# Designing a nanobody against an acylphosphatase

The surface covered by our nanobody combined part of a helix with a strand and loop near the end of the target chain. The target was an acylphosphatase from Acidobacteriota.

Target sequence: MGRRNCPPGFHGRTRHLRRKKGDASATIFGLVSETRLAKRYFVSGTVQGVGYRFFTQRAAEKLGIGGFVRNLWDGRVEVLAIGTPEQHKELRRLLERGPIGSDVTVVLEEPAAVEAQYEGGFVIHPSA

Starting nanobody: EVQLVESGGGLVQAGGSLRLSCVASGITVEKNYLAWYRQPPGNERDWVATIYRERIGYADSVKGRFTVSRDNAKNTLYLQMNSLEPEDTATYYCWDANSDIWGQGTLVTVSS

Here is the predicted structure of the unmutated complex.
């Protein structure tokens, strides 16, 4: 109840991930931030009319991923996702599985630009 | 057949308020994934707000100023727009994700 676009289970907190991996944006004020990056996914198969967009939206919300999902007129599903590399790895696994009733044949992944309008939530967009 | 009909648009001064309505038939506003979009003159449609059961989301540009709600008995979706700015000038559309149907839109003009 009183829930927002990001369910409480996401815990949008600061994290201190940086160091071992050569990170970071962090400057001298002592905060470490995770690098979020945008990727675009194109999903082929029996993926429209089977609840795929709703499955993807729920998965993105649980993971704390921003972006959108939509059907494409060519029969694919397009996903723009903004998240950490770990969030993308888990999202990709979910996209490859899909919901019951789907049959995912290909998940193509491309880099994309981060768009601020999508950093705060994940929405279903009209077909394109 | 699914139909969505928006109303409530008009001319308003900056800082003012309007409430838009979207009357649905062929679907229920209680159960469906519904959204408001807006199309500024000469631009693409931008997402404004989404409601699906108990979950509501807003674009950052409208958070705190716009509120989506619904009246299940009238099968109507609402968008309450407060503290309007000239940048809110657009044609506002409601959209149903399951049917992929749009309403015909209602024009909101916010003057300085």
């Amino acid at each position: 109840m009183g829930r927002r676009n990001c369910p409480p289970g996401f815990h949008g907190r600061t994290r201190h991930l940086r160091r071992k991996k050569g990170d970071a944006s962090a400057t001298i004020f002592g905060l470490v931030s995770e690098t979020r990056l945008a990727k675009r996914y194109f999903v082929s198969g029996t993926v429209q009319g089977v609840g795929y967009r709703f499955f993807t939206q729920r998965a993105a919300e649980k993971l704390g991923i921003g972006g959108f999902v939509r059907n494409l007129w060519d029969g694919r599903v397009e996903v723009l996702a903004i998240g950490t590399p770990e969030q993308h790895k888990e999202l990709r696994r979910l996209l490859e599985r899909g919901p019951i009733g789907s049959d995912v044949t290909v998940v193509l992944e491309e880099p994309a630009a981060v768009e601020a309008q999508y950093e705060g939530g994940f929405v279903i967009h009209p077909s394109a | 057949e699914v139909q969505l009909v928006e109303s409530g648009g008009g001319l308003v001064q900056a800082g003012g308020s309007l409430r838009l309505s979207c009357v649905a038939s062929g679907i229920t506003v209680e159960k469906n994934y519904l959204a408001w979009y807006r199309q500024p003159p000469g631009n693409e449609r931008d997402w404004v707000a989404t409601i699906y059961r108990e979950r509501i989301g807003y674009a950052d540009s409208v958070k705190g100023r716009f509120t989506v709600s619904r009246d299940n008995a009238k099968n109507t979706l609402y968008l309450q727009m407060n503290s309007l700015e000239p940048e809110d000038t657009a044609t506002y559309y409601c959209w149903d994700a399951n049917s992929d149907i749009w309403g015909q839109g209602t024009l909101v003009t916010v003057s300085s």

Every structure and binding effect we will discuss was computed, and none was measured. Residues are numbered sequentially along each chain, without antibody numbering conventions.

At the outset, the binder's Y33 and Y52 lay against F54 on the target helix, while its R55 formed a salt bridge with target E61. Binder residues Y37, W47, W95, D100 and W102 lined the target's stretch from V123 to S127. This design was our first running best.

## 1. D100N

D100N in the binder, when compared with the running best, produced much looser predicted binding. In CDR3, the aspartate had hydrogen-bonded to target S127. Asparagine only grazed that serine, and the binder shifted. Since the two side chains are nearly the same size, the lost negative charge may have mattered.

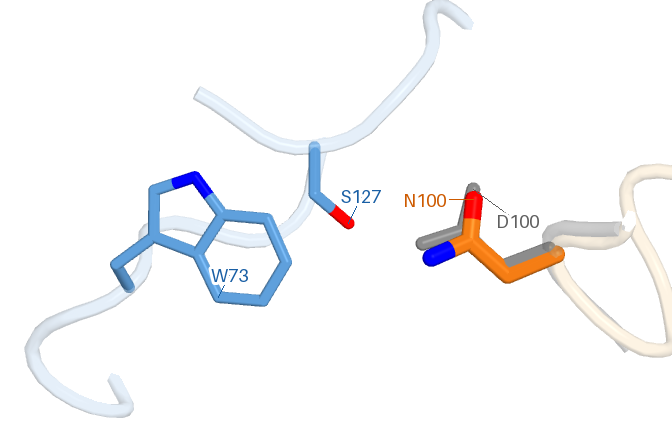
D100N near target W73 and S127, with the old side chain in gray, the new one in orange and target residues in blue. Dashes in these pictures mark polar contacts in a single prediction; the text goes by what most predictions agree on, which may be fewer bonds.

## 2. Y33G+G57K

The binder was altered by Y33G+G57K, and its predicted grip was greatly loosened. Y33, in CDR1, had rested against target F54 and I124 and hydrogen-bonded to the I124 backbone. The binder's G57, in CDR2, had no consistent contact. With the ring removed and a lysine added, no reliable pose emerged, and we could not separate the two effects.

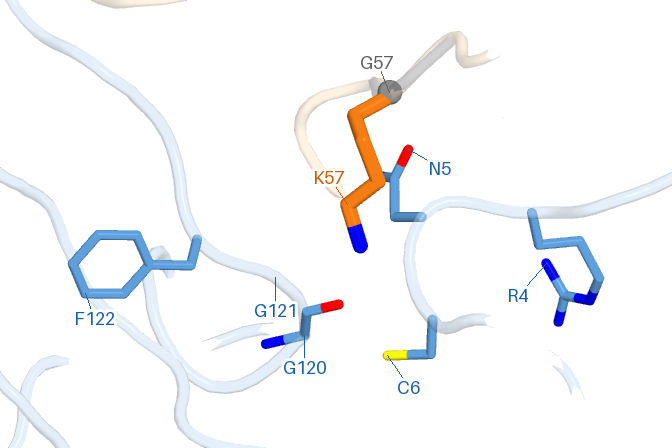
G57K near target R4, N5, C6 and G120 to F122.

## 3. Y33N

Here Y33N sharply lowered predicted binding, leaving the binder's placement uncertain. Asparagine can form hydrogen bonds, but it was probably too short and polar to cover target F54 and I124 as tyrosine had.

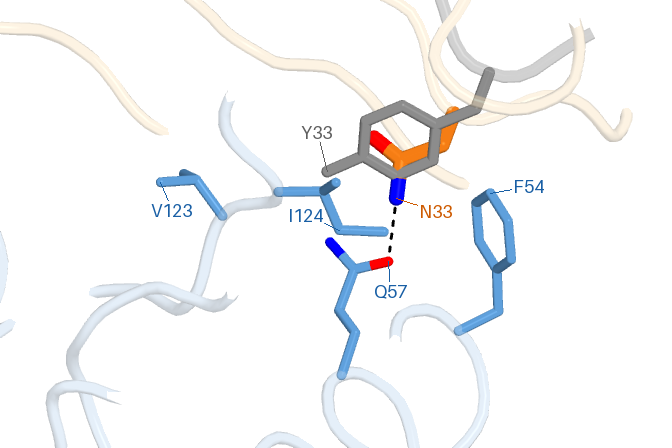
Y33N beside target F54, Q57, V123 and I124.

## 4. Y33W

The Y33W variant, set against the running best, was predicted to be a far weaker binder. Tryptophan kept the contacts with target F54 and I124 and added Q57 and V123, but the pose moved and the backbone hydrogen bond disappeared. Touching more residues apparently did not make up for tyrosine's particular shape and hydroxyl group.

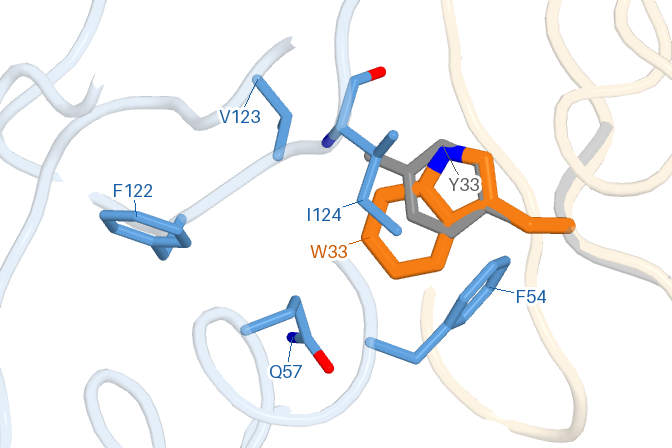
Y33W among target F54, Q57 and F122 to I124.

## 5. Y58N+W95S

Against the running best, Y58N+W95S produced much looser modelled binding, with no dependable pose. The binder's Y58, in CDR2, had made no lasting contact, whereas W95, in CDR3, had lain across target I124, H125 and P126. Trading that broad ring for a small serine was the likelier cause, although neither replacement was tested alone.

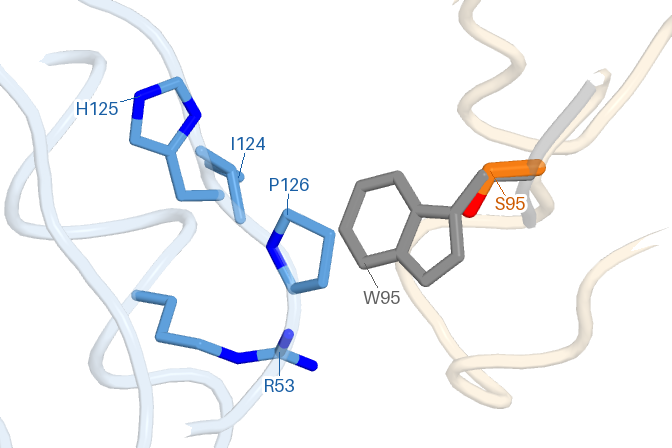
W95S beside target R53 and I124 to P126.

## 6. Y58L+W95V

We then saw the same binder positions altered by Y58L+W95V, and the computed grip was again greatly loosened. The complex could not be modelled with confidence. Valine is hydrophobic, but it offers much less surface than tryptophan to target I124, H125 and P126. That suggested a need for size, though losing Y58 could also have contributed.

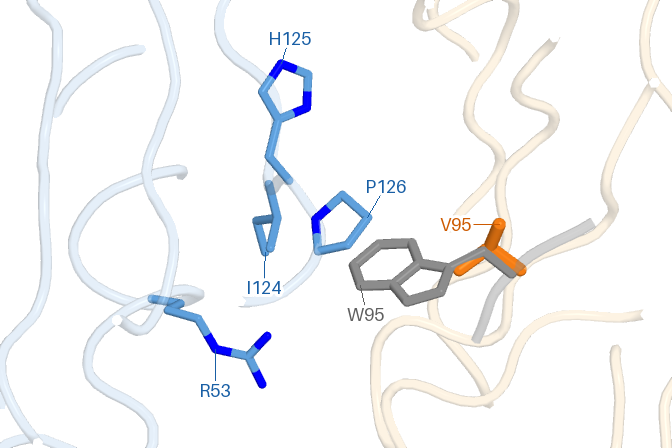
W95V beside target R53 and I124 to P126.

## 7. Y52F

Here Y52F kept predicted binding roughly steady. This CDR2 tyrosine had leaned on target F54, while the phenylalanine held no regular contact with the target. The contact therefore seemed dispensable. With no clear gain, the starting design remained the running best.

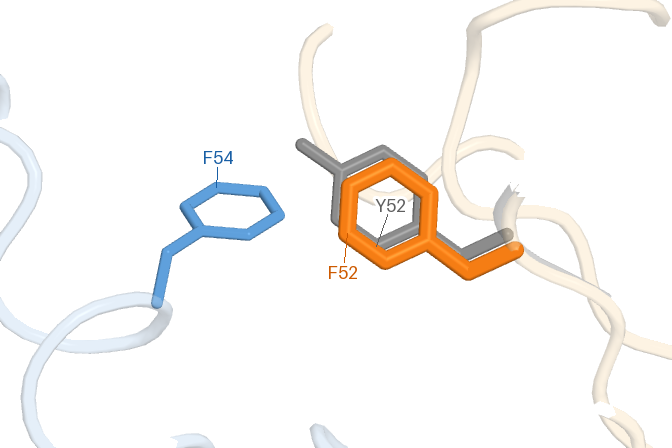
Y52F near target F54.

## 8. Y33V

The Y33V variant was expected to bind far more weakly than the running best, and it had no trustworthy pose. A short, branched valine could presumably neither span target F54 and I124 nor supply a side-chain hydrogen bond to the I124 backbone.

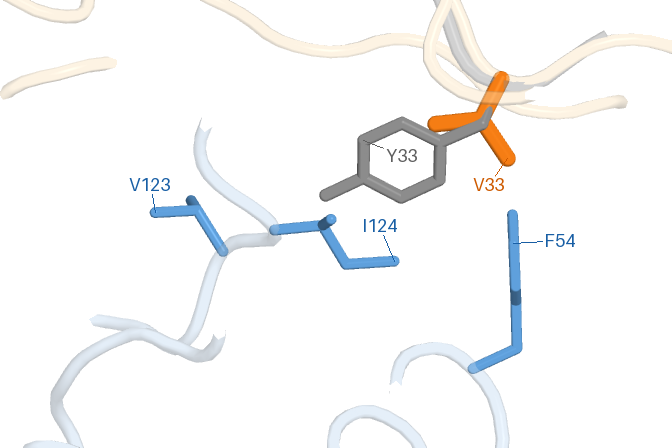
Y33V near target F54, V123 and I124.

## 9. N32S+Y52Q

N32S+Y52Q in the binder, when compared with the running best, produced tighter predicted binding. Position 32, in CDR1, had no stable target contact before or after. At position 52, the ring against target F54 gave way to a glutamine that only brushed F54 and Q57, and the pose shifted. These contacts did not explain the gain, and neither replacement could take the credit alone. Both were carried forward.

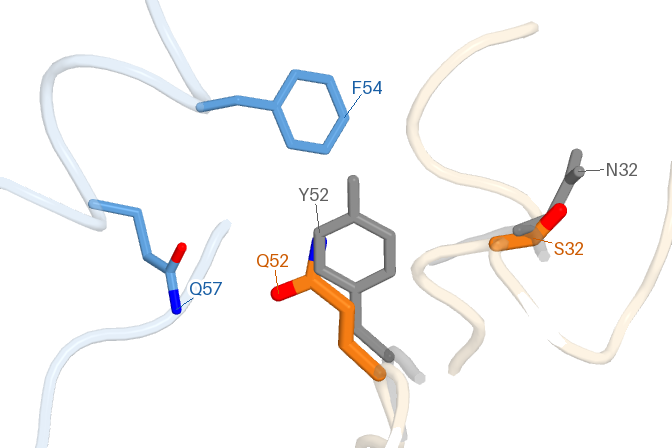
N32S+Y52Q, with target F54 and Q57.

## 10. D100E

The binder was altered by D100E, and its modelled grip was thereby tightened. Aspartate had hydrogen-bonded to target S127. Glutamate bonded to both the side chain and backbone of that serine, rested against it, and formed a salt bridge with target R53. Nearby, the binder's N98 gained contact with target F54.

One extra methylene group probably let the negative charge reach the arginine while still holding the serine. This design became the running best.

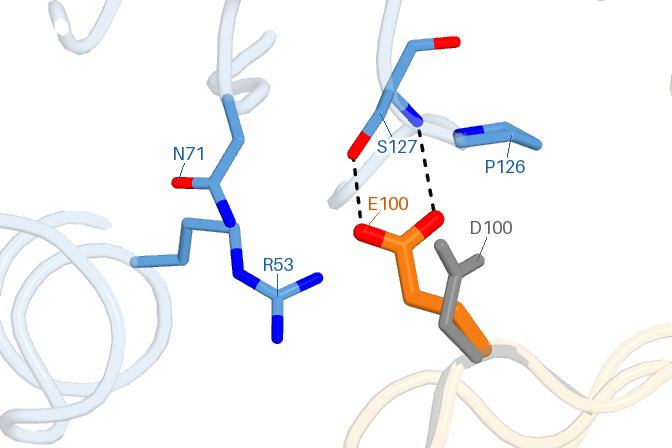
D100E among target R53, N71, P126 and S127.

## 11. Y33M

Here Y33M lowered predicted binding by a wide margin. In the running best, the tyrosine touched target F10 as well as F54 and I124, and it retained its bond to the I124 backbone. Methionine gave no convincing pose. It is long and hydrophobic, but it lacks the flat ring and hydroxyl that this site appeared to favor.

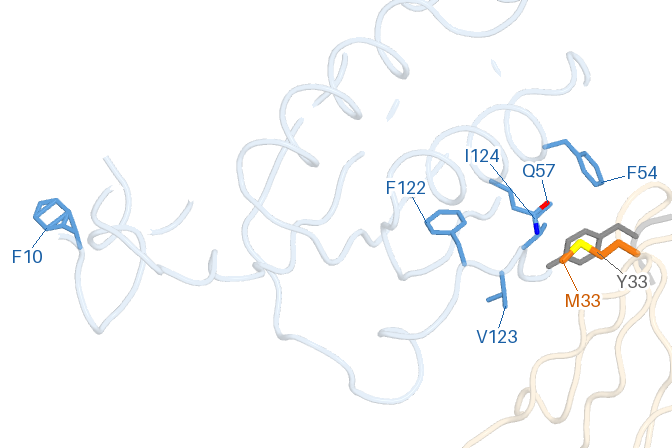
Y33M among target F10, F54, Q57 and F122 to I124.

## 12. Y33W+N98D

The Y33W+N98D variant, set against the running best, was a much weaker binder in the prediction, with no settled placement. It gave up the tyrosine that bonded to target I124 and put a charge on a CDR3 residue that had lain against target F54. Y33W had already fared badly alone in the starting design, so we learned little about N98D.

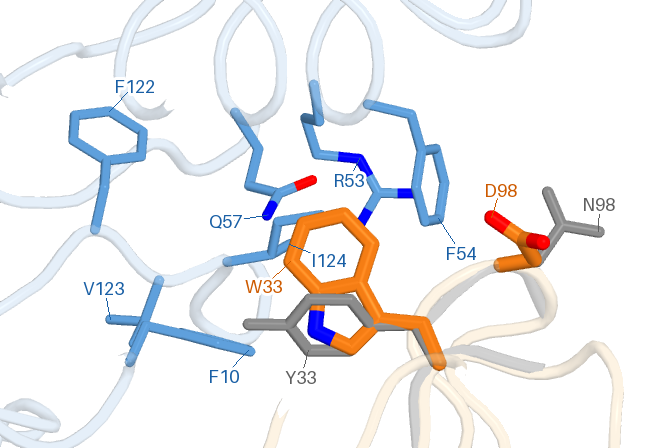
Y33W+N98D, with target F10, R53, F54, Q57 and F122 to I124.

## 13. A97Y

Compared with the running best, A97Y produced far looser computed binding. This CDR3 alanine had touched target F54 and used its backbone to hydrogen-bond with target R53. Tyrosine also bonded to R53, and it pressed against R53, F54 and I124.

The binder moved, however. Although its Y37 gained packing against target H125, its W95 lost I124 and its N98 lost F54. The large ring seemed to win its contacts at its neighbors' expense.

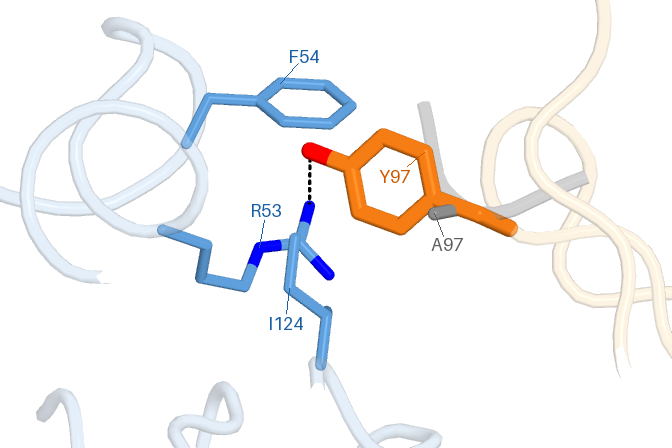
A97Y beside target R53, F54 and I124.

## 14. Q52F

The binder was altered by Q52F, and its predicted grip stayed about as it was. Phenylalanine settled against target F54, which glutamine had only skimmed, but the pose shifted and the binder's A97 lost its own contact with F54. One contact may simply have offset the other. Glutamine did not appear essential, though it stayed in the running best.

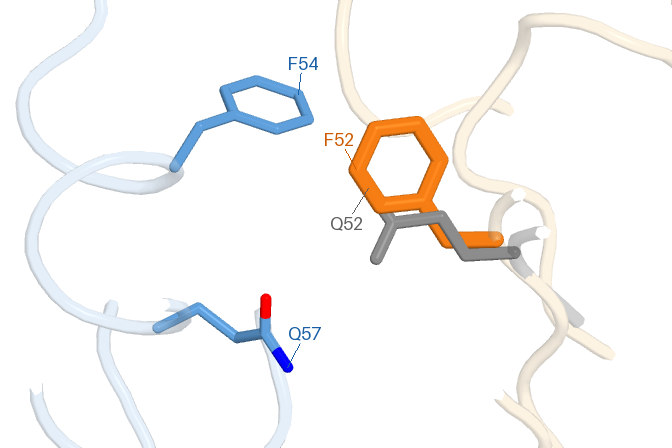
Q52F near target F54 and Q57.

## 15. R55T+E100V

Here R55T+E100V steeply lowered expected binding, and no credible pose was found. R55, in CDR2, had touched target F10 and formed a salt bridge with target E61. The binder's E100 had paired with target R53 and bonded to S127. Two short, neutral side chains could sustain neither salt bridge, a plausible explanation that left each replacement's share unknown.

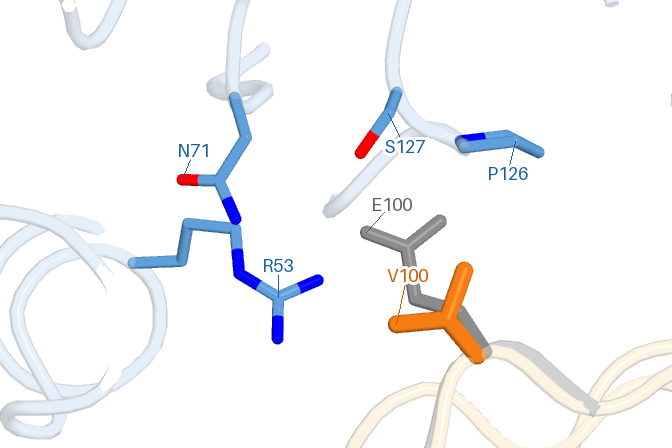
E100V near target R53, N71, P126 and S127.

## 16. G57L

The G57L variant, set against the running best, was predicted to be a stronger binder. The binder's glycine had made only glancing contact with target G9 and F10. Leucine lay against target G121, the pose adjusted, and the binder's Y33 gained contact with target Q57. Because glycine has no side chain, G121 probably offered an accessible patch of backbone for leucine to cover. This replacement was carried forward.

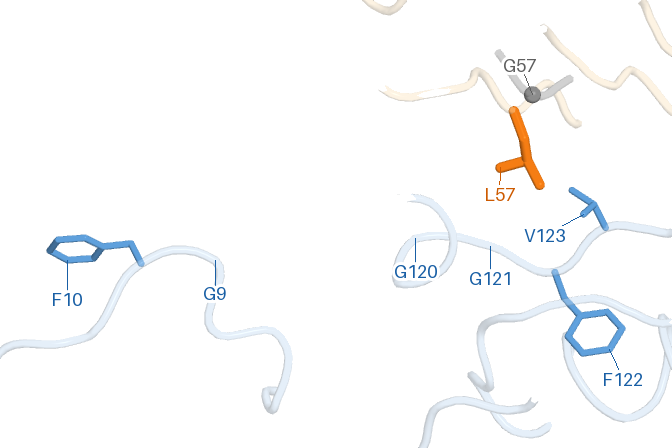
G57L near target G9, F10 and G120 to V123.

## 17. L57K+E100R

L57K+E100R in the binder, when compared with the running best, produced much looser predicted binding and no reliable pose. Lysine replaced the leucine covering target G121, while arginine replaced the glutamate that held target R53 and S127. Repulsion from R53 was a reasonable suspicion, but the lysine may also have done harm.

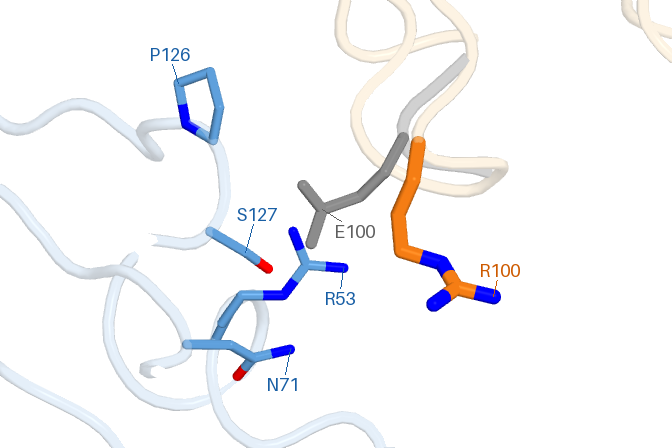
E100R near target R53, N71, P126 and S127.

## What this target wants from a binder

The best design overall was design 16, which carried N32S+Y52Q+G57L+D100E. It was predicted to bind far better than the starting nanobody, and its interface was modelled with confidence.

Final nanobody: EVQLVESGGGLVQAGGSLRLSCVASGITVEKSYLAWYRQPPGNERDWVATIQRERILYADSVKGRFTVSRDNAKNTLYLQMNSLEPEDTATYYCWDANSEIWGQGTLVTVSS

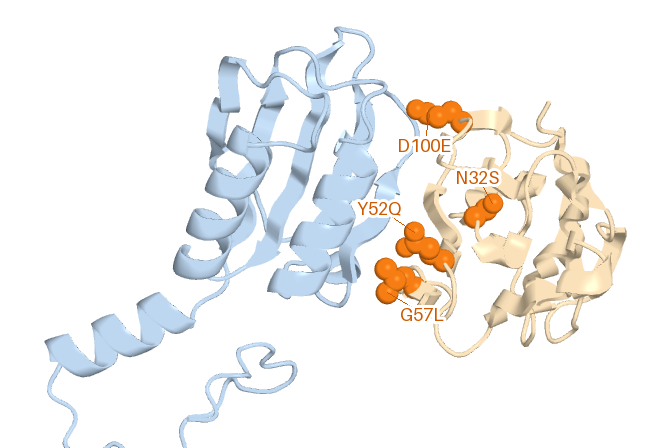
The final complex, with the target in pale blue, the binder in pale orange and the side chains that differ from the start as orange spheres.

The predictions favored an aromatic core. The binder's Y33 covered target F54, Q57 and I124 while bonding to the I124 backbone, and its W95 spanned target I124 to P126. Framework residues Y37, W47 and W102 supported this core along target V123, H125 and P126, although they were never varied.

Around the core, the predictions favored complementary charges. Glutamate at binder position 100 reached both target R53 and S127. Arginine at position 55 paired with target E61 and bonded to the F122 backbone, though its contribution was never isolated. Leucine suited binder position 57, opposite target G121, and a small alanine suited position 97. Position 52 tolerated both polar and aromatic side chains.

The predictions argued against replacing Y33, enlarging A97 to tyrosine or giving up the negative charge at position 100. On the evidence of paired replacements only, they also discouraged shrinking W95. Above all, they favored new contacts that left this core intact.